Student: What surface does this minibinder cover?

Tutor: A largely hydrophobic, mostly helical patch on the alpha subunit of a bacterial pyruvate dehydrogenase E1 component. Every structure here, and every gain, loss or lack of change, is computed rather than measured.

Student: The target sequence is: MALSEARKRELLRQMYTIRAFEEKAEQLYALGKVHGTMHLSIGEEASAVGSIAALRPDDLILSTHRGHGHCIAKGADLNRMMAEFMGKESGYCRGRGGSMHIADLEGGNLGANGVVGGGIPIAVGVGLSLKMQKRDQIILCFFGDGAANTGPFHESLNMAAIWKLPVVYVCENNQYAMSFSVKRAFAIEHISDRAAAYGMPGVTVDGNDLLAVYEAVSQAAKRAREGEGPTLVENVTYRWRGHSKSDANRYRTREEIEAWKKKCPIKRFRAHLIEEGVLTEEEADRIEQEAYAAIDAAVAFAEASPEPDLSTIEEGVYA

The binder, our current lead, starts as: MTFREKIEKLLKDDGFSEEDFAHFFMGFLLMGNYEEAREILEVMKEKSDNKELVELLEKMLEKV

Predicted starting complex, target first:
């Protein structure tokens, strides 16, 4: 079903909110206000938002160690996310999960772990549970391209296909700008081409095109929900940060900067919505401003939140 | 077939590793299916040489 104009405006807001959260997280990390190791997904907002927009609210996800966008797109409370990120008692894991371990079980985010691809085999167990309980929900499992060459990836996709589990596997391939490295790691052009080896559909989409992502995952979700089994969706994105600070020494011309801005998933979707008459420039500016303000408010909330009492540390870890 | 019988068949017939069963356990645990998670763990306890893994999973289930 086509997305309404109101829904499209909300999806743009979600992408701005993810960007604002990630930029703020980067700033807070530099100031020493963030606990633990941090991995950012700036530039991948359309993969998170487009994929999760294809789900019902009661559908489930498994996230990754770059999972802030998945959390926000799945409807997480920004105050609780920021508080968790900053190590505060009011966080989702009472400040003990940090950047990499946010879960929101009531919201259907079953969490992430620090192991690359660790959610891939767990999604089989979740899918088994859903199918054996005869629920019409699905589980969407995010993973990065680095997980695709592991034994558990192959075993899990095979099991999901054989048992026709209600799993959608979404690969966020963010090494596209370093395609030389990806070509050395894979004998095939697209990771999604592996799907045929397991007897499931595979599709590769431009992960910076929110509507293309939404359509591909909607088809995968429909198939999974109808008992026809899993699909492997490959969202090809461009990594903006986090590879190497030495790349920051490259001076770019004005023309190069503008070309890069045009590859931004947020700018692309914003431009598309304005061209289609869904919103004006002023309305888009207001959506952006509101998203950044919401993140500033979440920081203020988290800063005012008490730090956890060490005597209760075990109480929050497994509950 | 009971849930336990299904799990025992998977272990016997399909060559799944202890790590695969730990992942099945985690999936059922995350879903709140504690009885099924317990049955997976009991099968693992009978057939696993990895005492450290079994003890870890036992502790996870006890905290539920």
């Amino acid at each position: 079903m086509a997305l309404s104009e109101a829904r499209k405006r909300e999806l743009l807001r979600q992408m701005y909110t993810i960007r604002a959260f990630e930029e703020k997280a980067e700033q807070l990390y530099a100031l020493g206000k963030v606990h633990g190791t941090m991995h950012l997904s700036i530039g991948e907002e359309a993969s998170a938002v487009g994929s999760i927009a294809a789900l019902r609210p009661d559908d489930l996800i498994l996230s990754t160690h770059r999972g802030h966008g998945h959390c926000i797109a799945k409807g997480a409370d920004l105050n609780r996310m920021m508080a968790e990120f900053m190590g505060k008692e009011s966080g989702y894991c009472r400040g003990r999960g940090g950047s990499m371990h946010i879960a929101d079980l009531e919201g259907g985010n079953l969490g992430a772990n620090g192991v690359v691809g660790g959610g891939i085999p767990i999604a089989v167990g979740v899918g088994l549970s859903l199918k054996m309980q005869k629920r019409d929900q699905i589980i969407l499992c995010f993973f990065g391209d680095g997980a695709a060459n592991t034994g558990p990836f192959h075993e899990s996709l095979n099991m999901a296909a054989i048992w026709k589990l209600p799993v959608v596997y979404v690969c966020e391939n963010n090494q596209y700008a370093m395609s030389f490295s990806v070509k050395r790691a894979f004998a095939i052009e697209h990771i999604s081409d592996r799907a045929a080896a397991y007897g499931m559909p595979g599709v590769t989409v431009d992960g910076n095109d929110l509507l293309a992502v939404y359509e591909a995952v909607s088809q995968a979700a429909k198939r999974a929900r109808e008992g026809e089994g899993p699909t492997l969706v490959e969202n090809v994105t461009y990594r903006w940060r986090g590879h190497s600070k030495s790349d920051a020494n490259r001076y770019r011309t004005r023309e190069e900067i503008e070309a890069w801005k045009k590859k931004c998933p947020i700018k692309r979707f914003r431009a598309h919505l304005i061209e289609e008459g869904v919103l004006t420039e002023e309305e888009a500016d207001r959506i952006e401003q509101e998203a950044y303000a919401a993140i500033d408010a979440a920081v203020a909330f988290a800063e005012a939140s008490p730090e956890p009492d060490l005597s209760t540390i075990e109480e929050g870890v497994y509950a | 077939m009971t849930f336990r019988e299904k799990i025992e068949k998977l272990l016997k017939d399909d060559g799944f590793s202890e790590e695969d069963f730990a992942h099945f356990f985690m999936g059922f645990l995350l879903m709140g299916n504690y009885e099924e998670a317990r049955e997976i763990l009991e099968v693992m306890k009978e057939k696993s040489d990895n005492k450290e893994l079994v003890e870890l999973l036992e502790k996870m289930l006890e905290k539920v």

The first candidate changes phenylalanine 3 to histidine, phenylalanine 24 to methionine and lysine 63 to glutamate. What happens?

Tutor: Binder Phe3 touches target Met132, while Phe24, in helix 2, lies against target Val124, Leu128, Met159 and Trp163. Lys63 has no stable partner. Predicted affinity falls sharply, and no reliable binding pose emerges. Lost aromatic packing may be responsible, but the edits cannot be separated.

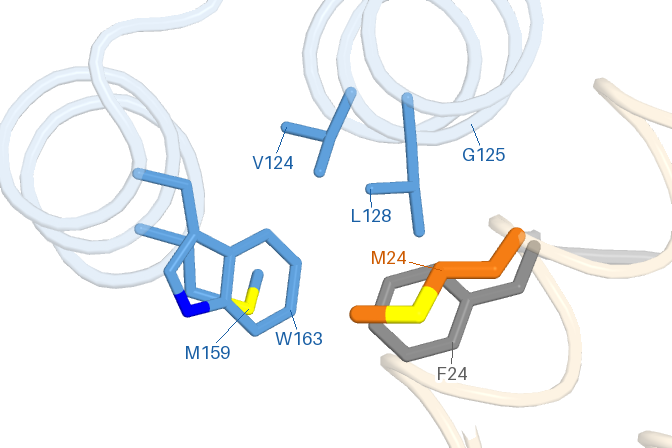
Phenylalanine 24 to methionine, with the old side chain gray, the new one orange, and target residues including Val124, Leu128 and Trp163 blue. Dashes in these pictures mark polar contacts in a single prediction; a bond that most other predictions lack is treated as absent in the text.

Student: What about leucine 10 to alanine?

Tutor: Leu10, in helix 1, rests on target Trp163. The edit is expected to hurt. Alanine keeps no lasting contact, probably because it is too short.

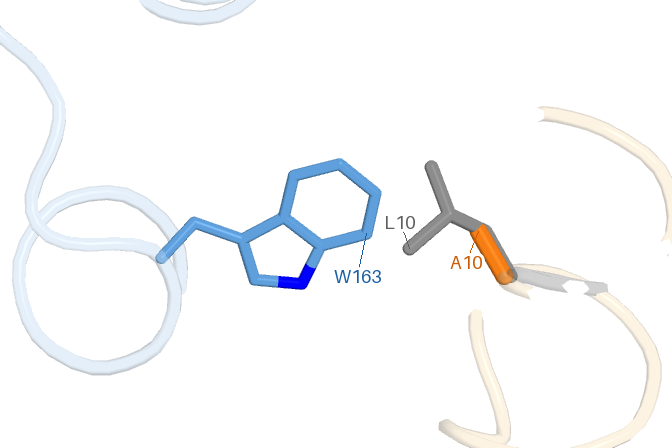
Leucine 10 to alanine beside target Trp163, with the old binder overlaid on the new pose.

Student: And histidine 23 to tyrosine, phenylalanine 28 to alanine and leucine 30 to isoleucine?

Tutor: All sit in helix 2. His23 meets target Pro121, Phe28 covers target Leu128 and Ser129, and Leu30 grazes target Leu110 and Ile122. Predicted affinity falls steeply, with no dependable placement for the binder. Removing the Phe28 ring could contribute, as could either other edit.

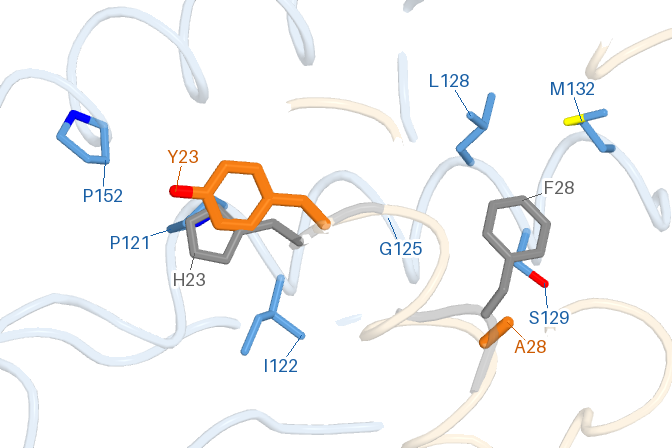
Histidine 23 to tyrosine and phenylalanine 28 to alanine, near target Pro121, Leu128 and Ser129.

Student: Suppose only histidine 23 changes, to phenylalanine?

Tutor: That replaces the ring lying on target Pro121, and predicted affinity falls. Phenylalanine still touches the proline, so the contacts don't explain the loss. Histidine's smaller size or polarity may matter.

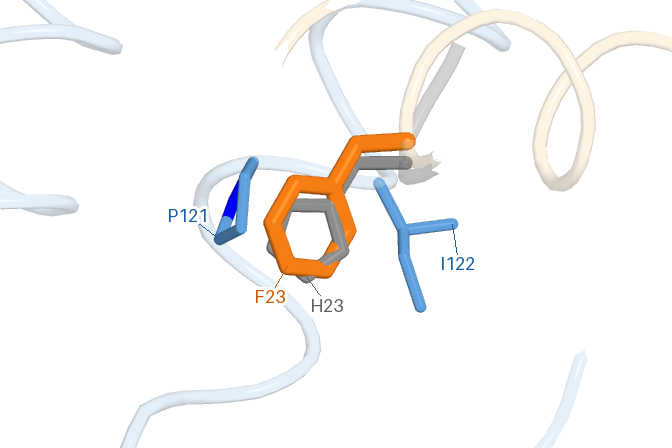
Histidine 23 to phenylalanine beside target Pro121 and Ile122.

Student: How does phenylalanine 16 to methionine fare?

Tutor: This loop residue leans on target Met159 and Trp163. Predicted affinity holds about steady. Methionine reaches both, suggesting that a flexible hydrophobic chain can stand in for the ring.

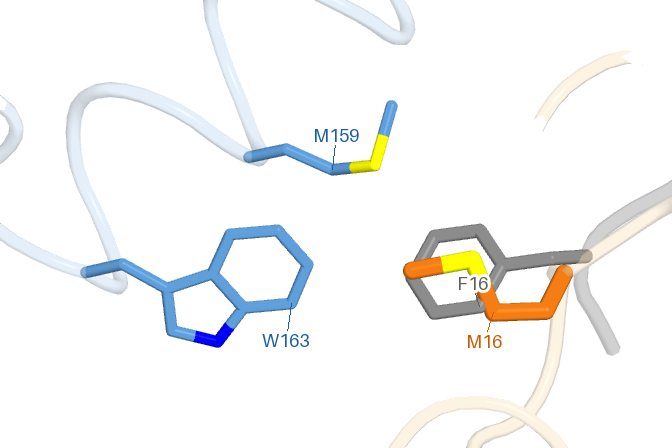
Phenylalanine 16 to methionine beside target Met159 and Trp163.

Student: What of phenylalanine 24 to valine, methionine 31 to isoleucine and lysine 63 to histidine?

Tutor: Phe24 fills the patch around target Leu128 and Trp163, Met31 reaches target Leu60, Val126, Ser129 and Leu130, and Lys63 is unengaged. The combination is expected to hurt. Val24 touches only target Gly125, Ile31 keeps just target Val126 and Ser129, and His63 stays free. Binder Asn33 and Glu36 gain hydrogen bonds to target Arg135 and Gln133, respectively, apparently too little to offset the poorer reach of the branched side chains.

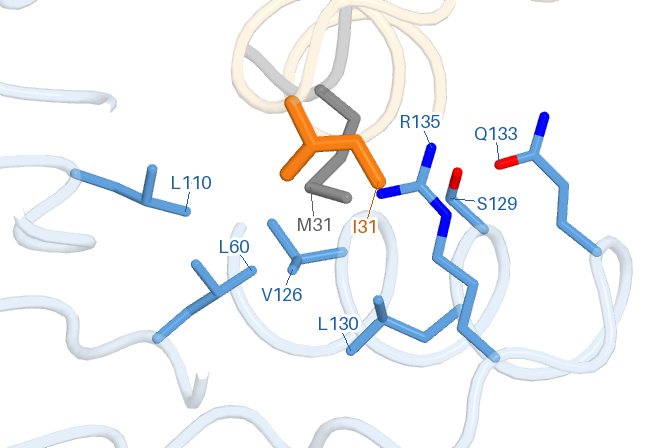
Methionine 31 to isoleucine among target Leu60, Val126, Ser129 and Leu130.

Student: And histidine 23 to valine, phenylalanine 28 to glutamine and methionine 31 to tryptophan?

Tutor: The originals contact target Pro121, Leu128 and the patch around Val126, respectively. Predicted affinity falls a long way, and the pose becomes uncertain. Lost packing or crowding by tryptophan is plausible, though neither is isolated.

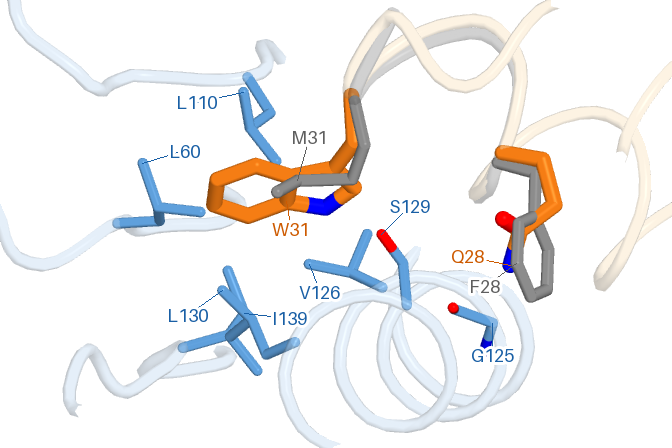
Methionine 31 to tryptophan and phenylalanine 28 to glutamine, overlaid on the earlier pose near target Leu60, Val126 and Ser129.

Student: What about leucine 10 to tyrosine, histidine 23 to tyrosine and lysine 63 to methionine?

Tutor: Leu10 touches target Trp163, His23 touches target Pro121, and Lys63 lacks a partner. This set is expected to hurt. The tyrosines keep those contacts and Met63 adds target Tyr318, so contacts alone give no explanation. The result does echo phenylalanine at position 23.

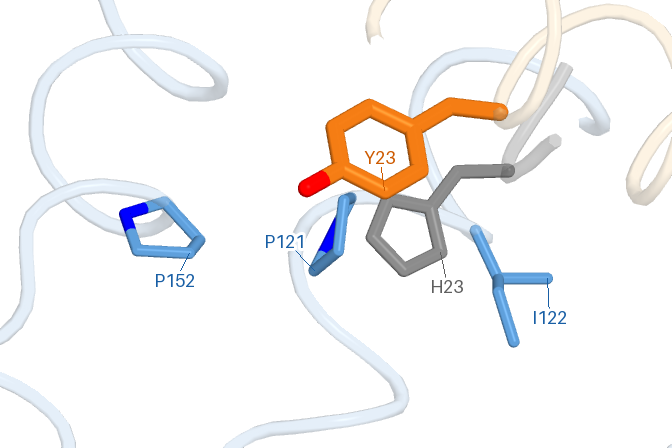
Histidine 23 to tyrosine near target Pro121, Ile122 and Pro152.

Student: Phenylalanine 28 to tryptophan?

Tutor: Phe28 lies over target Leu128 and Ser129. With this edit, predicted affinity falls. Tryptophan keeps Ser129 but trades Leu128 for target Met132, perhaps because the larger ring cannot settle in the same place.

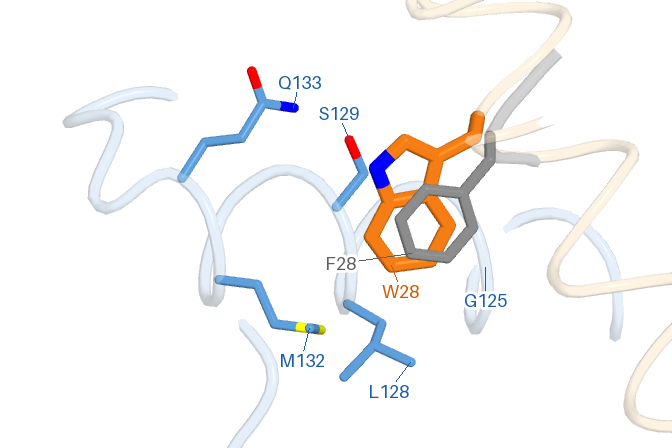
Phenylalanine 28 to tryptophan beside target Leu128, Ser129 and Met132.

Student: Lysine 63 to serine?

Tutor: Lys63, in helix 4, makes no consistent target contact. The edit is expected to be neutral. Serine makes none either, which likely explains the tolerance. The starting design remains the current lead.

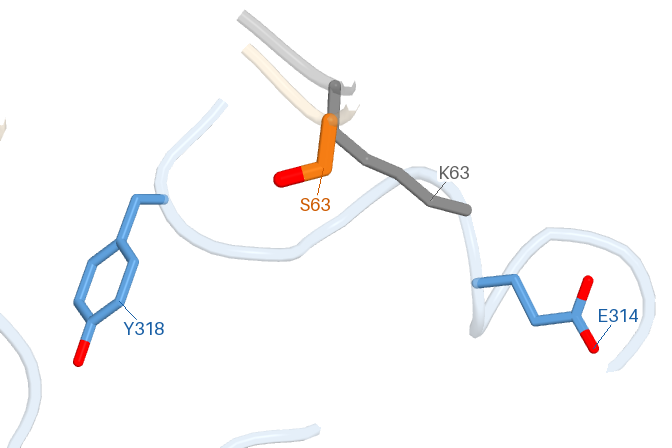
Lysine 63 to serine, with target Glu314 and Tyr318.

Student: Aspartate 14 to lysine?

Tutor: Asp14 sits in a loop with no regular target partner. Predicted affinity rises sharply, and this candidate becomes the current lead. Lys14 lies against target Met159, binder Leu10 gains target Leu128 and Met132, and binder Asp13 hydrogen-bonds to target Trp163. Binder Phe16 gives up target Met159 and Trp163. Lysine's long hydrocarbon stem may help the loop resettle on this greasy surface, and the charge reversal could also contribute.

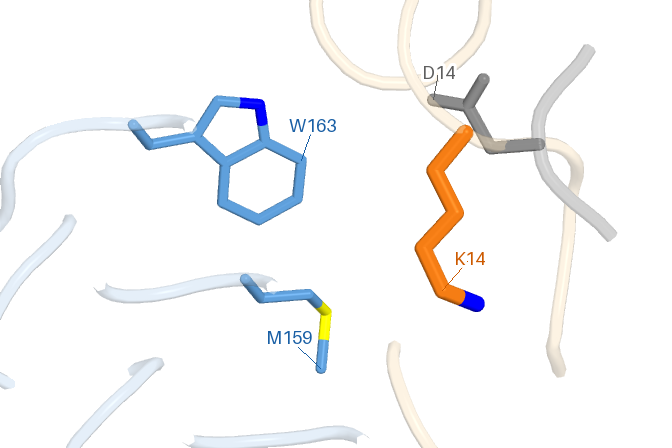
Aspartate 14 to lysine near target Met159 and Trp163.

Student: What about aspartate 20 to serine, asparagine 33 to methionine and glutamate 55 to arginine?

Tutor: Asp20 touches target Met159 and sits near target Glu155, another negative charge. Asn33, in a loop, hydrogen-bonds to target Ser129, and Glu55 has no steady contact. Together the edits are expected to help, and all join Lys14 in the current lead.

Ser20 hydrogen-bonds to target Glu155 and touches Pro121, Met33 spreads over target Ser129, Met132 and Gln133, and Arg55 stays free. The pose shifts, bringing binder Phe3 and Lys6 onto target Leu128 as Leu10 leaves it. Relieved repulsion and added packing are both plausible, but neither is tested alone.

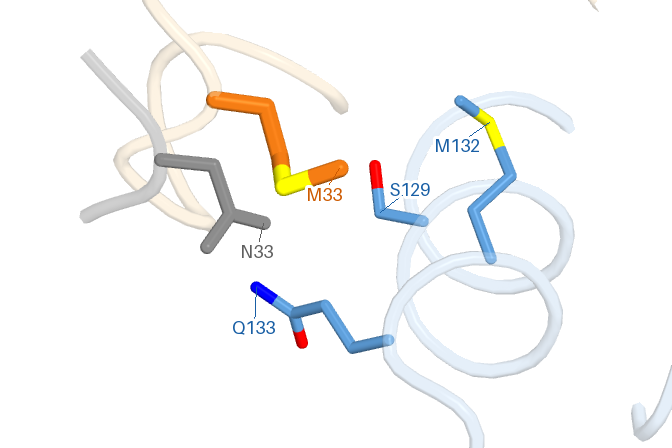
Asparagine 33 to methionine beside target Ser129, Met132 and Gln133.

Student: How does leucine 10 to alanine fare in this setting?

Tutor: Leu10 now rests on target Met159. Predicted affinity falls. Ala10 touches target Trp163 instead, and, among other rearrangements, binder Phe3 and Lys6 lose target Leu128. Leucine's bulk probably helps seat helix 1.

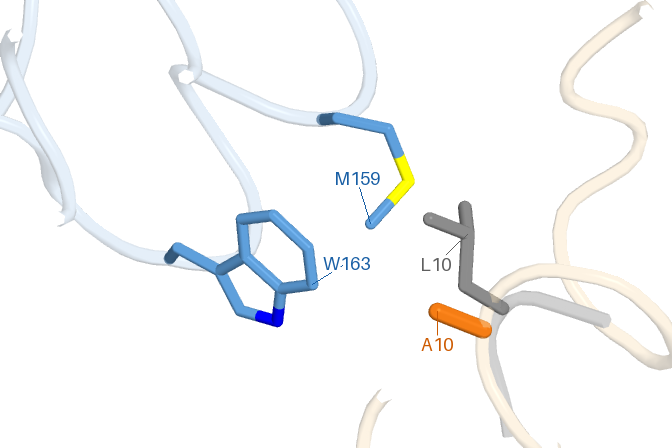
Leucine 10 to alanine near target Met159 and Trp163.

Student: Methionine 26 to glutamine?

Tutor: Met26, in helix 2, contacts target Ile122. Predicted affinity is essentially unchanged, and the edit is not kept. Glutamine preserves the contact, so reach may matter more than hydrophobicity here.

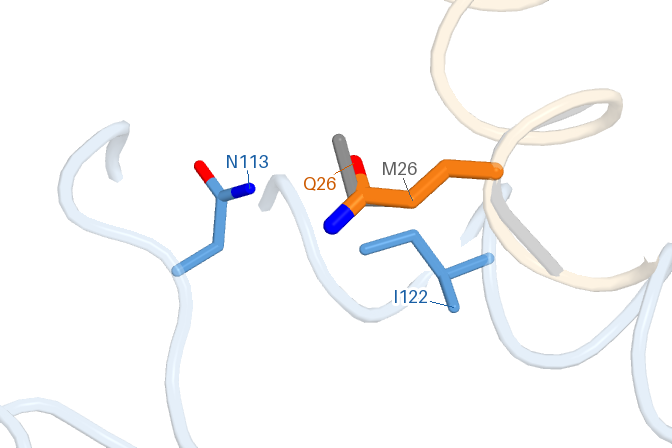
Methionine 26 to glutamine near target Asn113 and Ile122.

Student: Phenylalanine 28 to leucine?

Tutor: In the current lead, Phe28 covers target Gly125 and Leu128. Little change is expected, so phenylalanine stays. Leucine retains Gly125, and the backbone of binder Met31 gains a hydrogen bond to target Gln133. A medium-sized hydrophobic group seems sufficient.

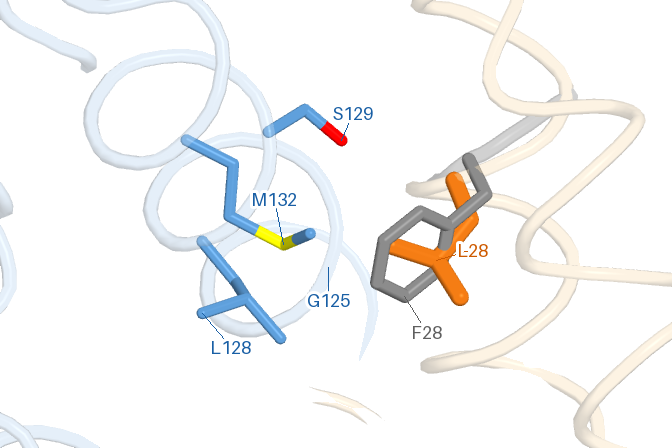
Phenylalanine 28 to leucine beside target Gly125 and Leu128.

Student: And leucine 10 to alanine, glutamate 19 to valine and histidine 23 to phenylalanine?

Tutor: Leu10 meets target Met159, Glu19 brushes target Val115 and Pro152, and His23 nestles among target Val115, Gly118, Pro121 and Ile122. These edits are expected to hurt. Ala10 moves to target Trp163, Val19 has no stable contact, and Phe23 keeps histidine's partners while adding target Asn113. Binder Phe3 and Phe16 lose target Leu128 and Val124, respectively, though other contacts form. The edits at 10 and 23 each lower predicted affinity alone, making them the likely causes.

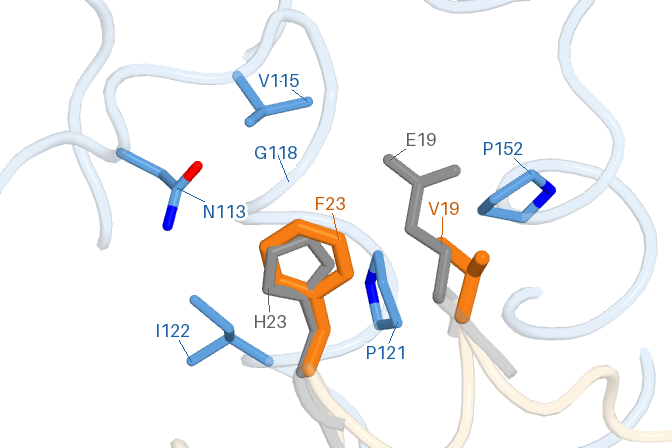
Histidine 23 to phenylalanine and glutamate 19 to valine, near target Asn113, Val115, Pro121 and Pro152.

Student: Which candidate is best overall?

Tutor: The one carrying aspartate 14 to lysine, aspartate 20 to serine, asparagine 33 to methionine and glutamate 55 to arginine. Its interface is confidently modelled, and its predicted affinity is far above the starting design's.

Its sequence is: MTFREKIEKLLKDKGFSEESFAHFFMGFLLMGMYEEAREILEVMKEKSDNKELVRLLEKMLEKV

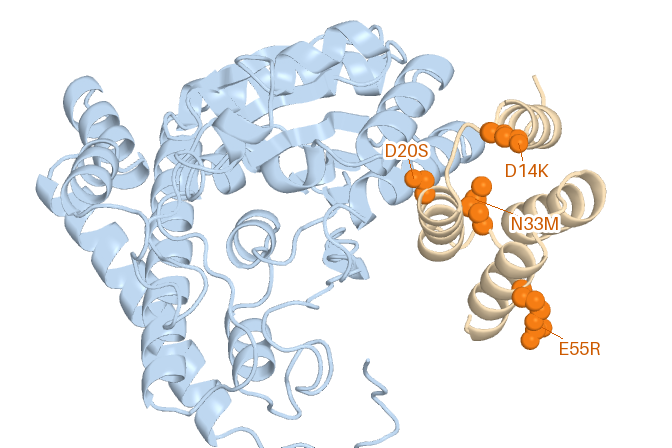
The final complex, with the target pale blue, the binder pale orange and side chains that differ from the start as orange spheres.

Student: So what does this target want from a binder?

Tutor: The predictions favor a hydrophobic face on binder helix 2, with Phe24 against target Val124, Leu128 and Trp163, Met31 reaching target Leu60 and Leu130, and phenylalanine or leucine at 28. The evidence for 24 and 31 comes only from combined edits. They also favor His23 against target Pro121, leucine at 10, and phenylalanine or methionine at 16.

Lysine in place of aspartate at 14 gives the clearest predicted gain, although its contact with target Met159 does not persist in the final pose. Ser20 beside target Glu155 and Met33 over target Met132 are favored as part of a set, while binder positions 26 and 63 tolerate polar replacements.

The predictions argue against alanine at 10, larger aromatic rings at 23, tryptophan at 28 and, more tentatively, a negative charge facing target Glu155.